# Side-chain swaps in a minibinder against a TIGR04452 family lipoprotein

The target is a TIGR04452 family lipoprotein from Leptospiraceae, or possibly one domain of it.

Target sequence: MVPILLLGLSFFVRCSSEETISVEDAQSQVFSAVQYVSKKCGDPAPSPPLIVFDEVYKRNLDLCTIAITRTECPFLGYPISCVLMYLDKEASNIPWYVNYEELNKIKFP

Starting binder sequence: SPEEERRLSRLAEFVKNLLEYEVRYNLEERGISKEEVIRMLQSQLTQITFIVEGAKEAGMSPALIRFFELLRRIIIEILQDVINN

Folding the sequences together gives this model.
């Protein structure tokens, strides 16, 4: 029991706010998310490709790739949350995932 | 900081150009209906609204919060252009 919790804590600490991901690993994660949605929808990936230029904060990358995997069909473009990959600050603690259904009721001008 | 504001301004311009390109490409090259493009832009508006609220909750810099609010305005403008044309 206790060893399992300690392993989980170690994994959590590894995912802490300061963690960054290399260009190659981040690009691979983005590519995997894009291929998943492209296959799911039967659509080509949007052009141009979403390019990772530098190491990125893991949390910002995860917010982007989670949003990609949740894209509804047809696959028309990258989610705006992917702009977070290009920031030099971590965008932690964004609660957008929890309130998703309520925001679908937003009226547009 | 002035450097941060300039960097964020360039990023906002890049995002605006990318979104405008994606809209045009979907409508003109892929033959995607206006209704589907509008639905995609509404999803983008939902996402950026969450990001603005989350940035405020996280106490991010005023420059970052203004940047996200600028992106929201850009999406609203593009959405209006698609609806009206």

All structures and binding outcomes here are computed predictions, not measurements.

## Gln80Glu

What does Gln80Glu, in the binder's third helix, do to the starting design?

Result: Predicted affinity is about the same. Gln80 only grazes target Pro109, and glutamate finds no lasting partner, so the new charge probably has little to act on. Binder Thr49 also loses touch with target Ile106. The starting design remains the running best.

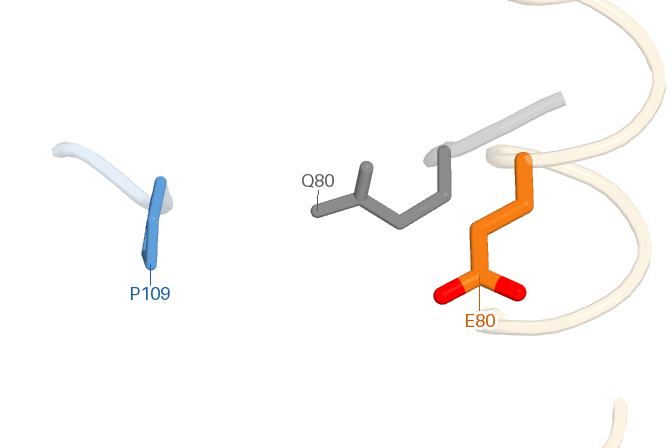
Gln80Glu near target Pro109, with the old side chain in gray, the new one in orange and the target in blue. Here and below, any dashes link polar atoms that lie close in one sampled model; the text counts only contacts that most of the models share.

## Ile51Leu

How does the binder fare with Ile51Leu in its second helix?

Result: The variant is level with the running best by the score. Leucine rests against target Ser81 and Ile94 just as isoleucine does, suggesting that either branching pattern fits. Binder Thr49 again parts from target Ile106, and the swap is not kept.

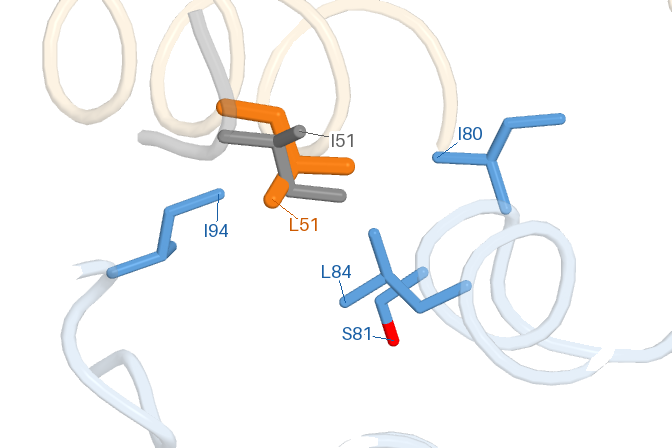
Ile51Leu among target Ile80, Ser81, Leu84 and Ile94.

## Gln47Glu

What follows when Gln47Glu turns an amide into an acid in the second helix?

Result: The variant is predicted to bind better. Gln47 lies against target Pro79 and Ile80. Glutamate keeps those contacts and adds hydrogen bonds to the backbone of target Ile80 and Ser81 and to the Ser81 side chain. A carboxylate readily accepts hydrogen bonds from backbone NH groups and hydroxyls, which likely outweighs the lost contact between binder Gln42 and target Phe108. This variant becomes the running best.

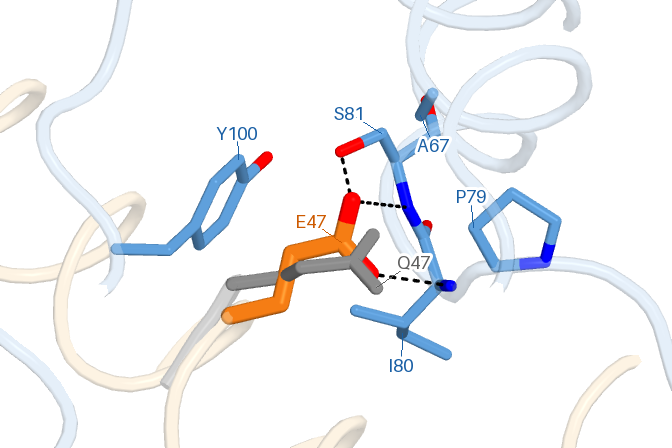
Gln47Glu with target Ala67, Pro79, Ile80, Ser81 and Tyr100.

## Phe50Gly

With Glu47 in place, what is the effect of Phe50Gly in the second helix?

Result: Predicted binding hardly changes. The ring touches target Val98 in the running best, whereas glycine has no stable contact. That hydrophobic contact apparently contributes little. Phe50 stays.

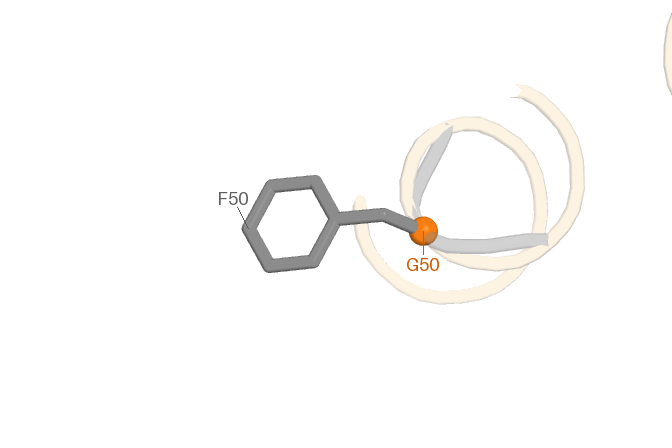
Phe50Gly, with the old binder overlaid on the new pose and no target residue near enough to draw.

## Asn26Gln

How does lengthening a first-helix side chain with Asn26Gln affect the design?

Result: Predicted affinity decreases sharply. Both amides touch target Leu76 and hydrogen-bond to its backbone, so the losses lie elsewhere. Binder Arg30 gives up its salt bridge to target Asp43 and its hydrogen bond to the backbone of target Phe75, and binder Glu36 leaves target Pro74. The extra methylene may disturb this closely fitted neighborhood. Asn26 is retained.

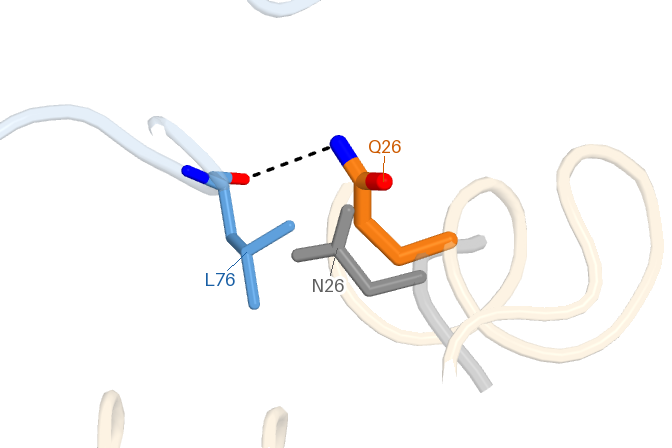
Asn26Gln beside target Leu76.

## Met40Lys

What happens when Met40Lys puts a positive charge in the second helix?

Result: The variant is comparable by the score. Methionine leans on target Leu76, and lysine does so too while reaching target Gly77 and hydrogen-bonding to its backbone. The pose shifts, bringing binder Leu19 against target Ile80, while binder Glu22 meets target Gly77 and bonds to the backbone of target Tyr78. The cost of partly burying a charge may offset these gains. The swap is not adopted.

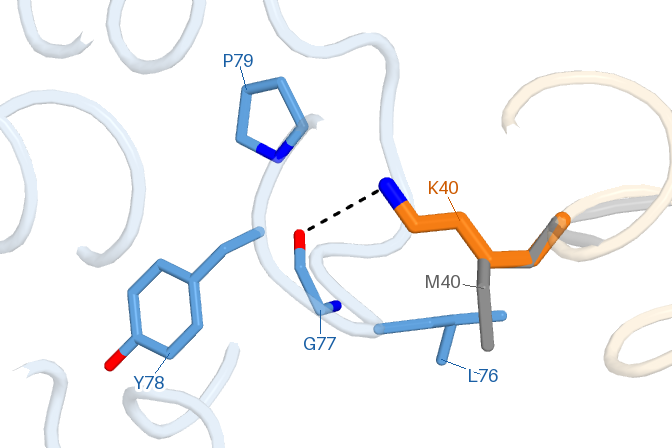
Met40Lys with target Leu76, Gly77, Tyr78 and Pro79, the old binder overlaid on the new pose.

## Arg30Tyr

How does Arg30Tyr, in the first helix, compare with the running best?

Result: It is predicted to bind far worse. Arginine forms a salt bridge with target Asp43, touches target Pro44 and hydrogen-bonds to the backbone of target Phe75. Tyrosine still meets Pro44 and offers Asp43 a hydrogen bond, but the charge pairing and backbone bond disappear. A neutral hydroxyl seems a poor substitute for a positive group that donates hydrogen bonds in several directions. Arg30 stays.

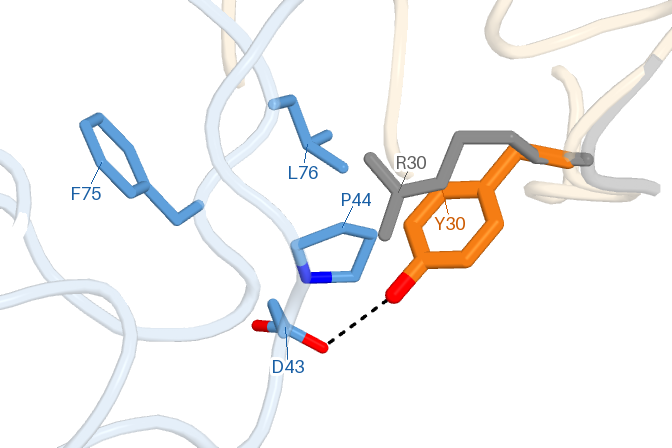
Arg30Tyr with target Asp43, Pro44, Phe75 and Leu76.

## Glu36Met

What does removing a second-helix charge with Glu36Met do?

Result: Predicted affinity holds steady. Glutamate and methionine both lie against target Pro74, a contact that probably relies on side-chain carbons more than on charge. The running best is unchanged.

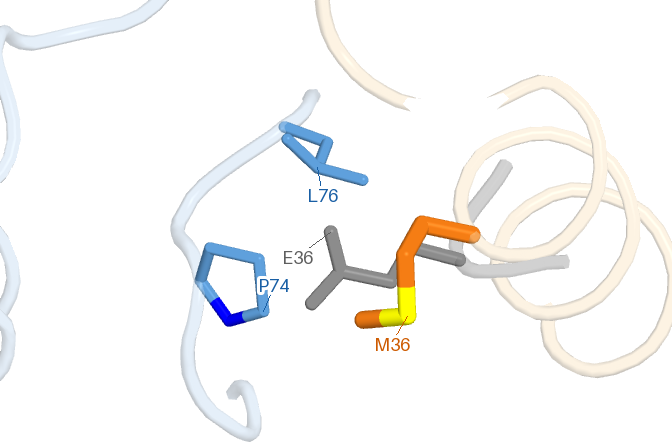
Glu36Met near target Pro74 and Leu76.

## Phe67Gln

How does the design respond to Phe67Gln in the third helix?

Result: The variant is inferior by the score. Phenylalanine sits against target Val83, while glutamine makes no persistent contact, plausibly because a polar amide is ill suited to that nonpolar surface. Elsewhere, binder Phe14 gains a contact with target Phe53, and binder Glu36 loses target Pro74. Phe67 is retained.

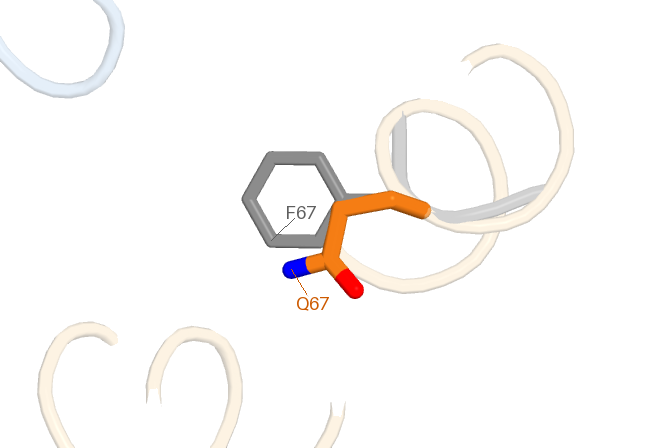
Phe67Gln, with the old binder superimposed on the new pose and no target residue close enough to show.

## Glu22Ile

What comes of Glu22Ile in the first helix?

Result: The variant is predicted to bind about as well as the running best. Glutamate only brushes target Ser47, Leu76, Gly77 and Tyr78, and isoleucine settles against Tyr78. The firmer contact brings no evident benefit, and the swap is left behind.

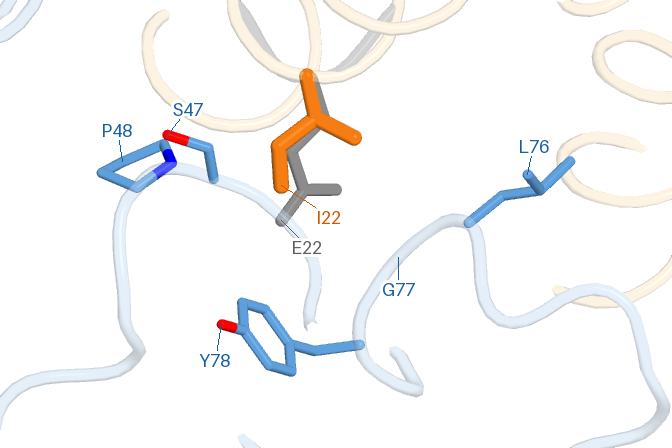
Glu22Ile with target Ser47, Pro48, Leu76, Gly77 and Tyr78, the old binder overlaid on the new pose.

## Phe14Met

What is the effect of trading a first-helix ring for a flexible chain with Phe14Met?

Result: The score is essentially unchanged. Phe14 touches target Tyr86, whereas methionine has no consistent partner. Binder Leu71 picks up target Ile80 as binder Tyr21 loses target Ser47, so the changes may be minor or may cancel out. Phe14 stays.

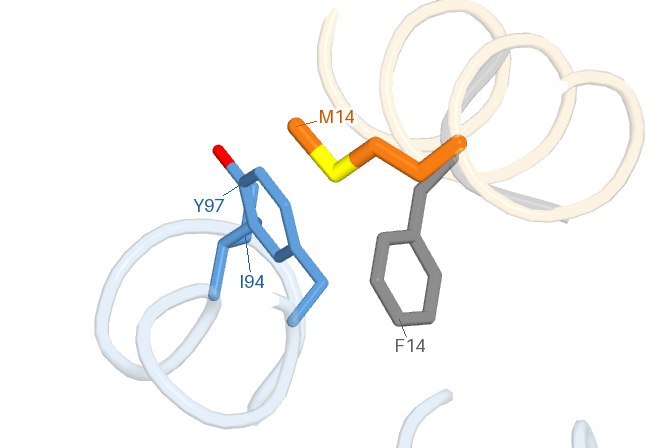
Phe14Met with target Ile94 and Tyr97, the old binder superimposed on the new pose.

## Ile51Thr

How does the binder fare with Ile51Thr in its second helix?

Result: Predicted affinity decreases greatly. Isoleucine contacts target Ser81 in the running best, and the smaller, more polar threonine keeps no steady hold on the target. Since leucine is tolerated here in the starting design, the position appears to need nonpolar bulk more than one exact shape. Ile51 is retained.

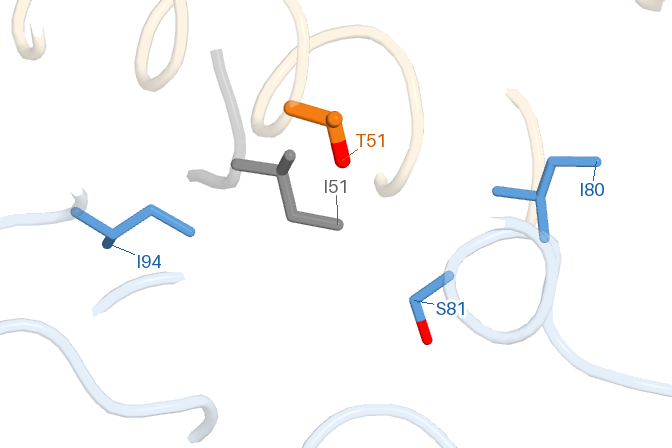
Ile51Thr near target Ile80, Ser81 and Ile94.

## Glu36Val

What happens when Glu36Val places a short, branched side chain in the second helix?

Result: Predicted binding is much the same. Valine maintains the contact with target Pro74, as methionine does, which again suggests an undemanding position. Binder Tyr21 slips away from target Ser47 at no clear cost. The swap is not carried forward.

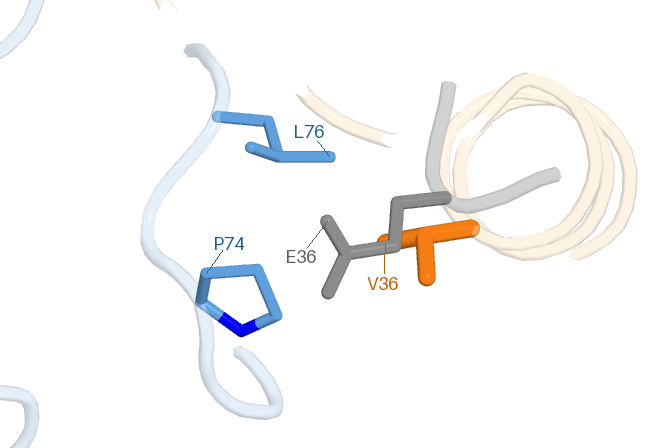
Glu36Val near target Pro74 and Leu76.

## Phe68Tyr

What does adding a hydroxyl with Phe68Tyr do in the third helix?

Result: The variant is predicted to bind worse. Phenylalanine nestles against target Leu84 and Leu87, but tyrosine keeps only Leu84. The binder moves, and its Arg10 comes to touch target Trp96. The hydroxyl may be hard to accommodate beside leucine side chains, which offer it no hydrogen bond. Phe68 stays.

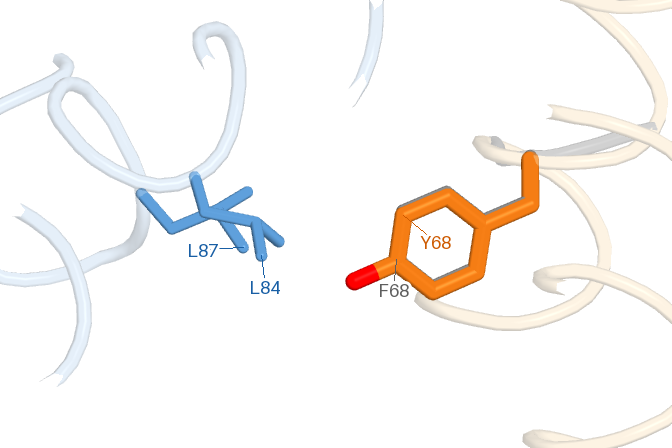
Phe68Tyr with target Leu84 and Leu87, the old binder overlaid on the new pose.

## Glu47Phe

How does Glu47Phe, in the second helix, compare with the running best?

Result: It is far inferior by the score. In an altered pose, the ring touches target Ile80, Ser81 and Leu103, but it loses target Pro79 and cannot make glutamate's hydrogen bonds to Ile80 and Ser81. With glutamate ahead of both glutamine and phenylalanine, those bonds look more valuable than extra hydrophobic surface. Glu47 is retained.

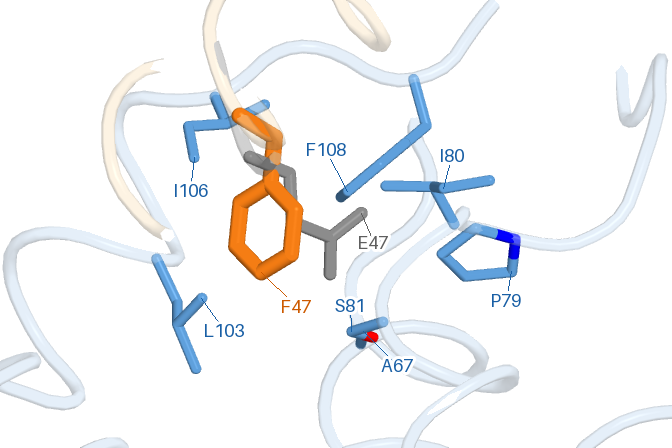
Glu47Phe among target residues including Pro79, Ile80, Ser81 and Leu103.

## Met40Phe

What happens when Met40Phe puts an aromatic ring in the second helix?

Result: Predicted affinity increases. Methionine touches target Leu76, while phenylalanine spans both Leu76 and Gly77. The pose changes, and binder Gln44 loses its hydrogen bond to the backbone of target Tyr78. Lysine also reaches Gly77 without any gain, so the advantage may come from covering this loop with a flat, uncharged surface. The variant, carrying Glu47 and Phe40, becomes the running best.

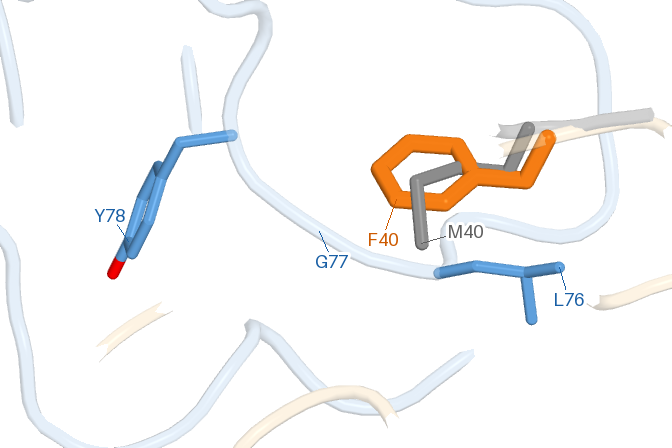
Met40Phe beside target Leu76, Gly77 and Tyr78.

## Phe50Gly alongside Phe40

What does Phe50Gly do now that the second helix also carries Phe40?

Result: The variant is on a par with the running best by the score. Phe50 now only skims target Leu103, and glycine makes glancing contact with target Val98 and Leu103, so there seems little to lose. The swap is not kept.

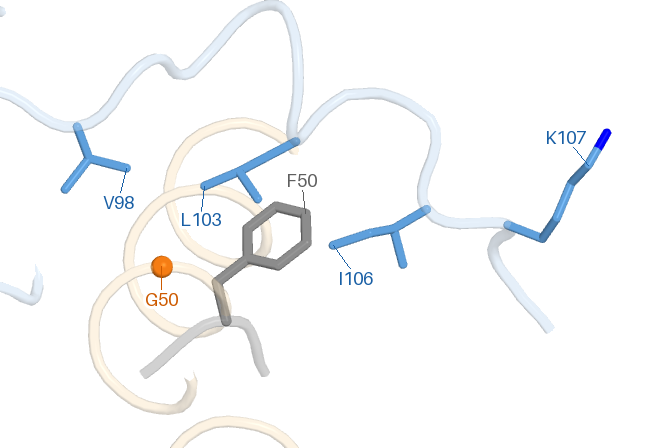
Phe50Gly with target Val98, Leu103, Ile106 and Lys107.

## Phe50Met

How does Phe50Met fare at the same position?

Result: Predicted affinity barely moves. Methionine meets target Leu103 more fully than the ring does, and binder Glu47 regains close contact with target Ser81. As with glycine, the outcome suggests that this side chain matters little. Phe50 stays.

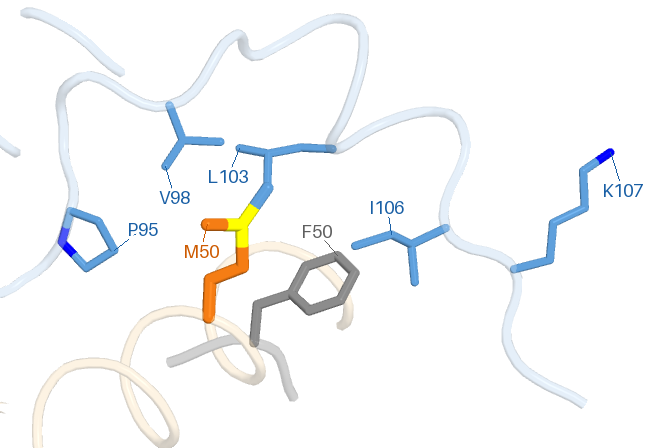
Phe50Met with target Pro95, Val98, Leu103, Ile106 and Lys107.

## Ser61Asn

What is the effect of Ser61Asn, in the loop between the binder's second and third helices?

Result: The variant is predicted to bind about equally well. Serine has no regular contact with the target, and asparagine only grazes target Lys89. Binder Gln42 and Leu71 gain contacts with target Phe108 and Ile80, respectively, without evident benefit. The swap is not adopted.

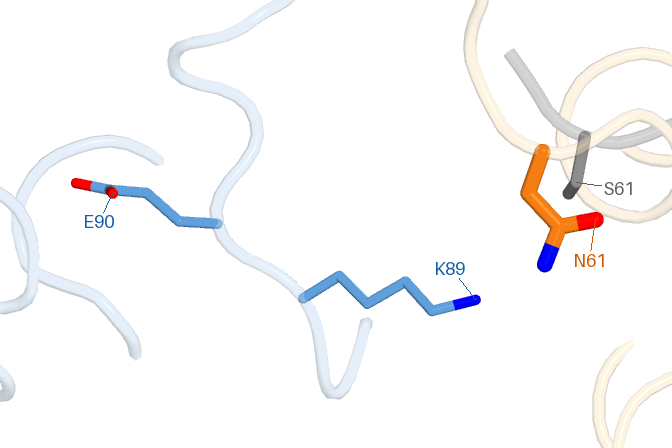
Ser61Asn near target Lys89 and Glu90.

## Gln47Glu + Met40Phe

The best design overall carries Gln47Glu + Met40Phe. It is predicted to bind better than the starting design, and its interface is modelled with confidence.

Final binder sequence: SPEEERRLSRLAEFVKNLLEYEVRYNLEERGISKEEVIRFLQSQLTEITFIVEGAKEAGMSPALIRFFELLRRIIIEILQDVINN

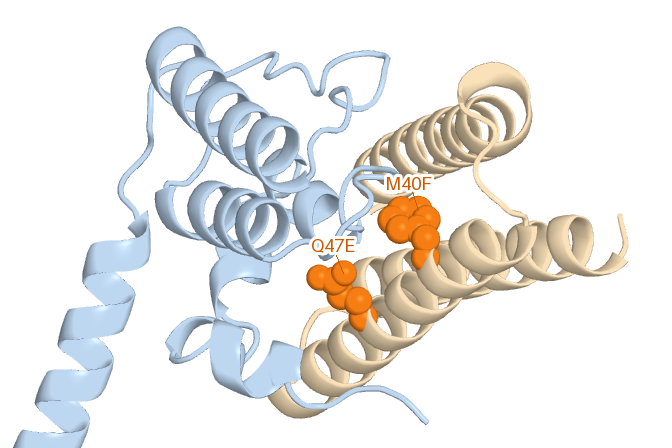
The whole final complex, with the target in pale blue, the binder in pale orange and the side chains changed by Gln47Glu + Met40Phe as orange spheres.

## What this target wants from a binder

The predictions favor a few well-placed polar groups. Binder position 47 does best with glutamate, which in the final design touches target Ile80 and hydrogen-bonds to target Ser81. Position 30 favors arginine, linking target Asp43 to the backbone of target Phe75. Position 26 favors the short amide of asparagine against target Leu76.

Around these, the predictions favor sizable nonpolar side chains. Binder Phe40 covers target Leu76 and Gly77, binder Phe67 meets target Val83, and binder Phe68 lies against target Leu84 and Leu87. Position 51 accepts isoleucine or leucine, and in the final pose its isoleucine touches target Trp96. Binder Leu11, Leu18, Gln44 and Ile48 are among the other interface residues, but their preferences are untested.

The swaps to avoid, by these predictions, are aromatic replacements for binder Arg30 or Glu47, a longer amide at position 26, and added polarity at 51, 67 or 68. Those tried at binder positions 14, 22, 36, 50, 61 and 80 make little difference, even where they add a contact.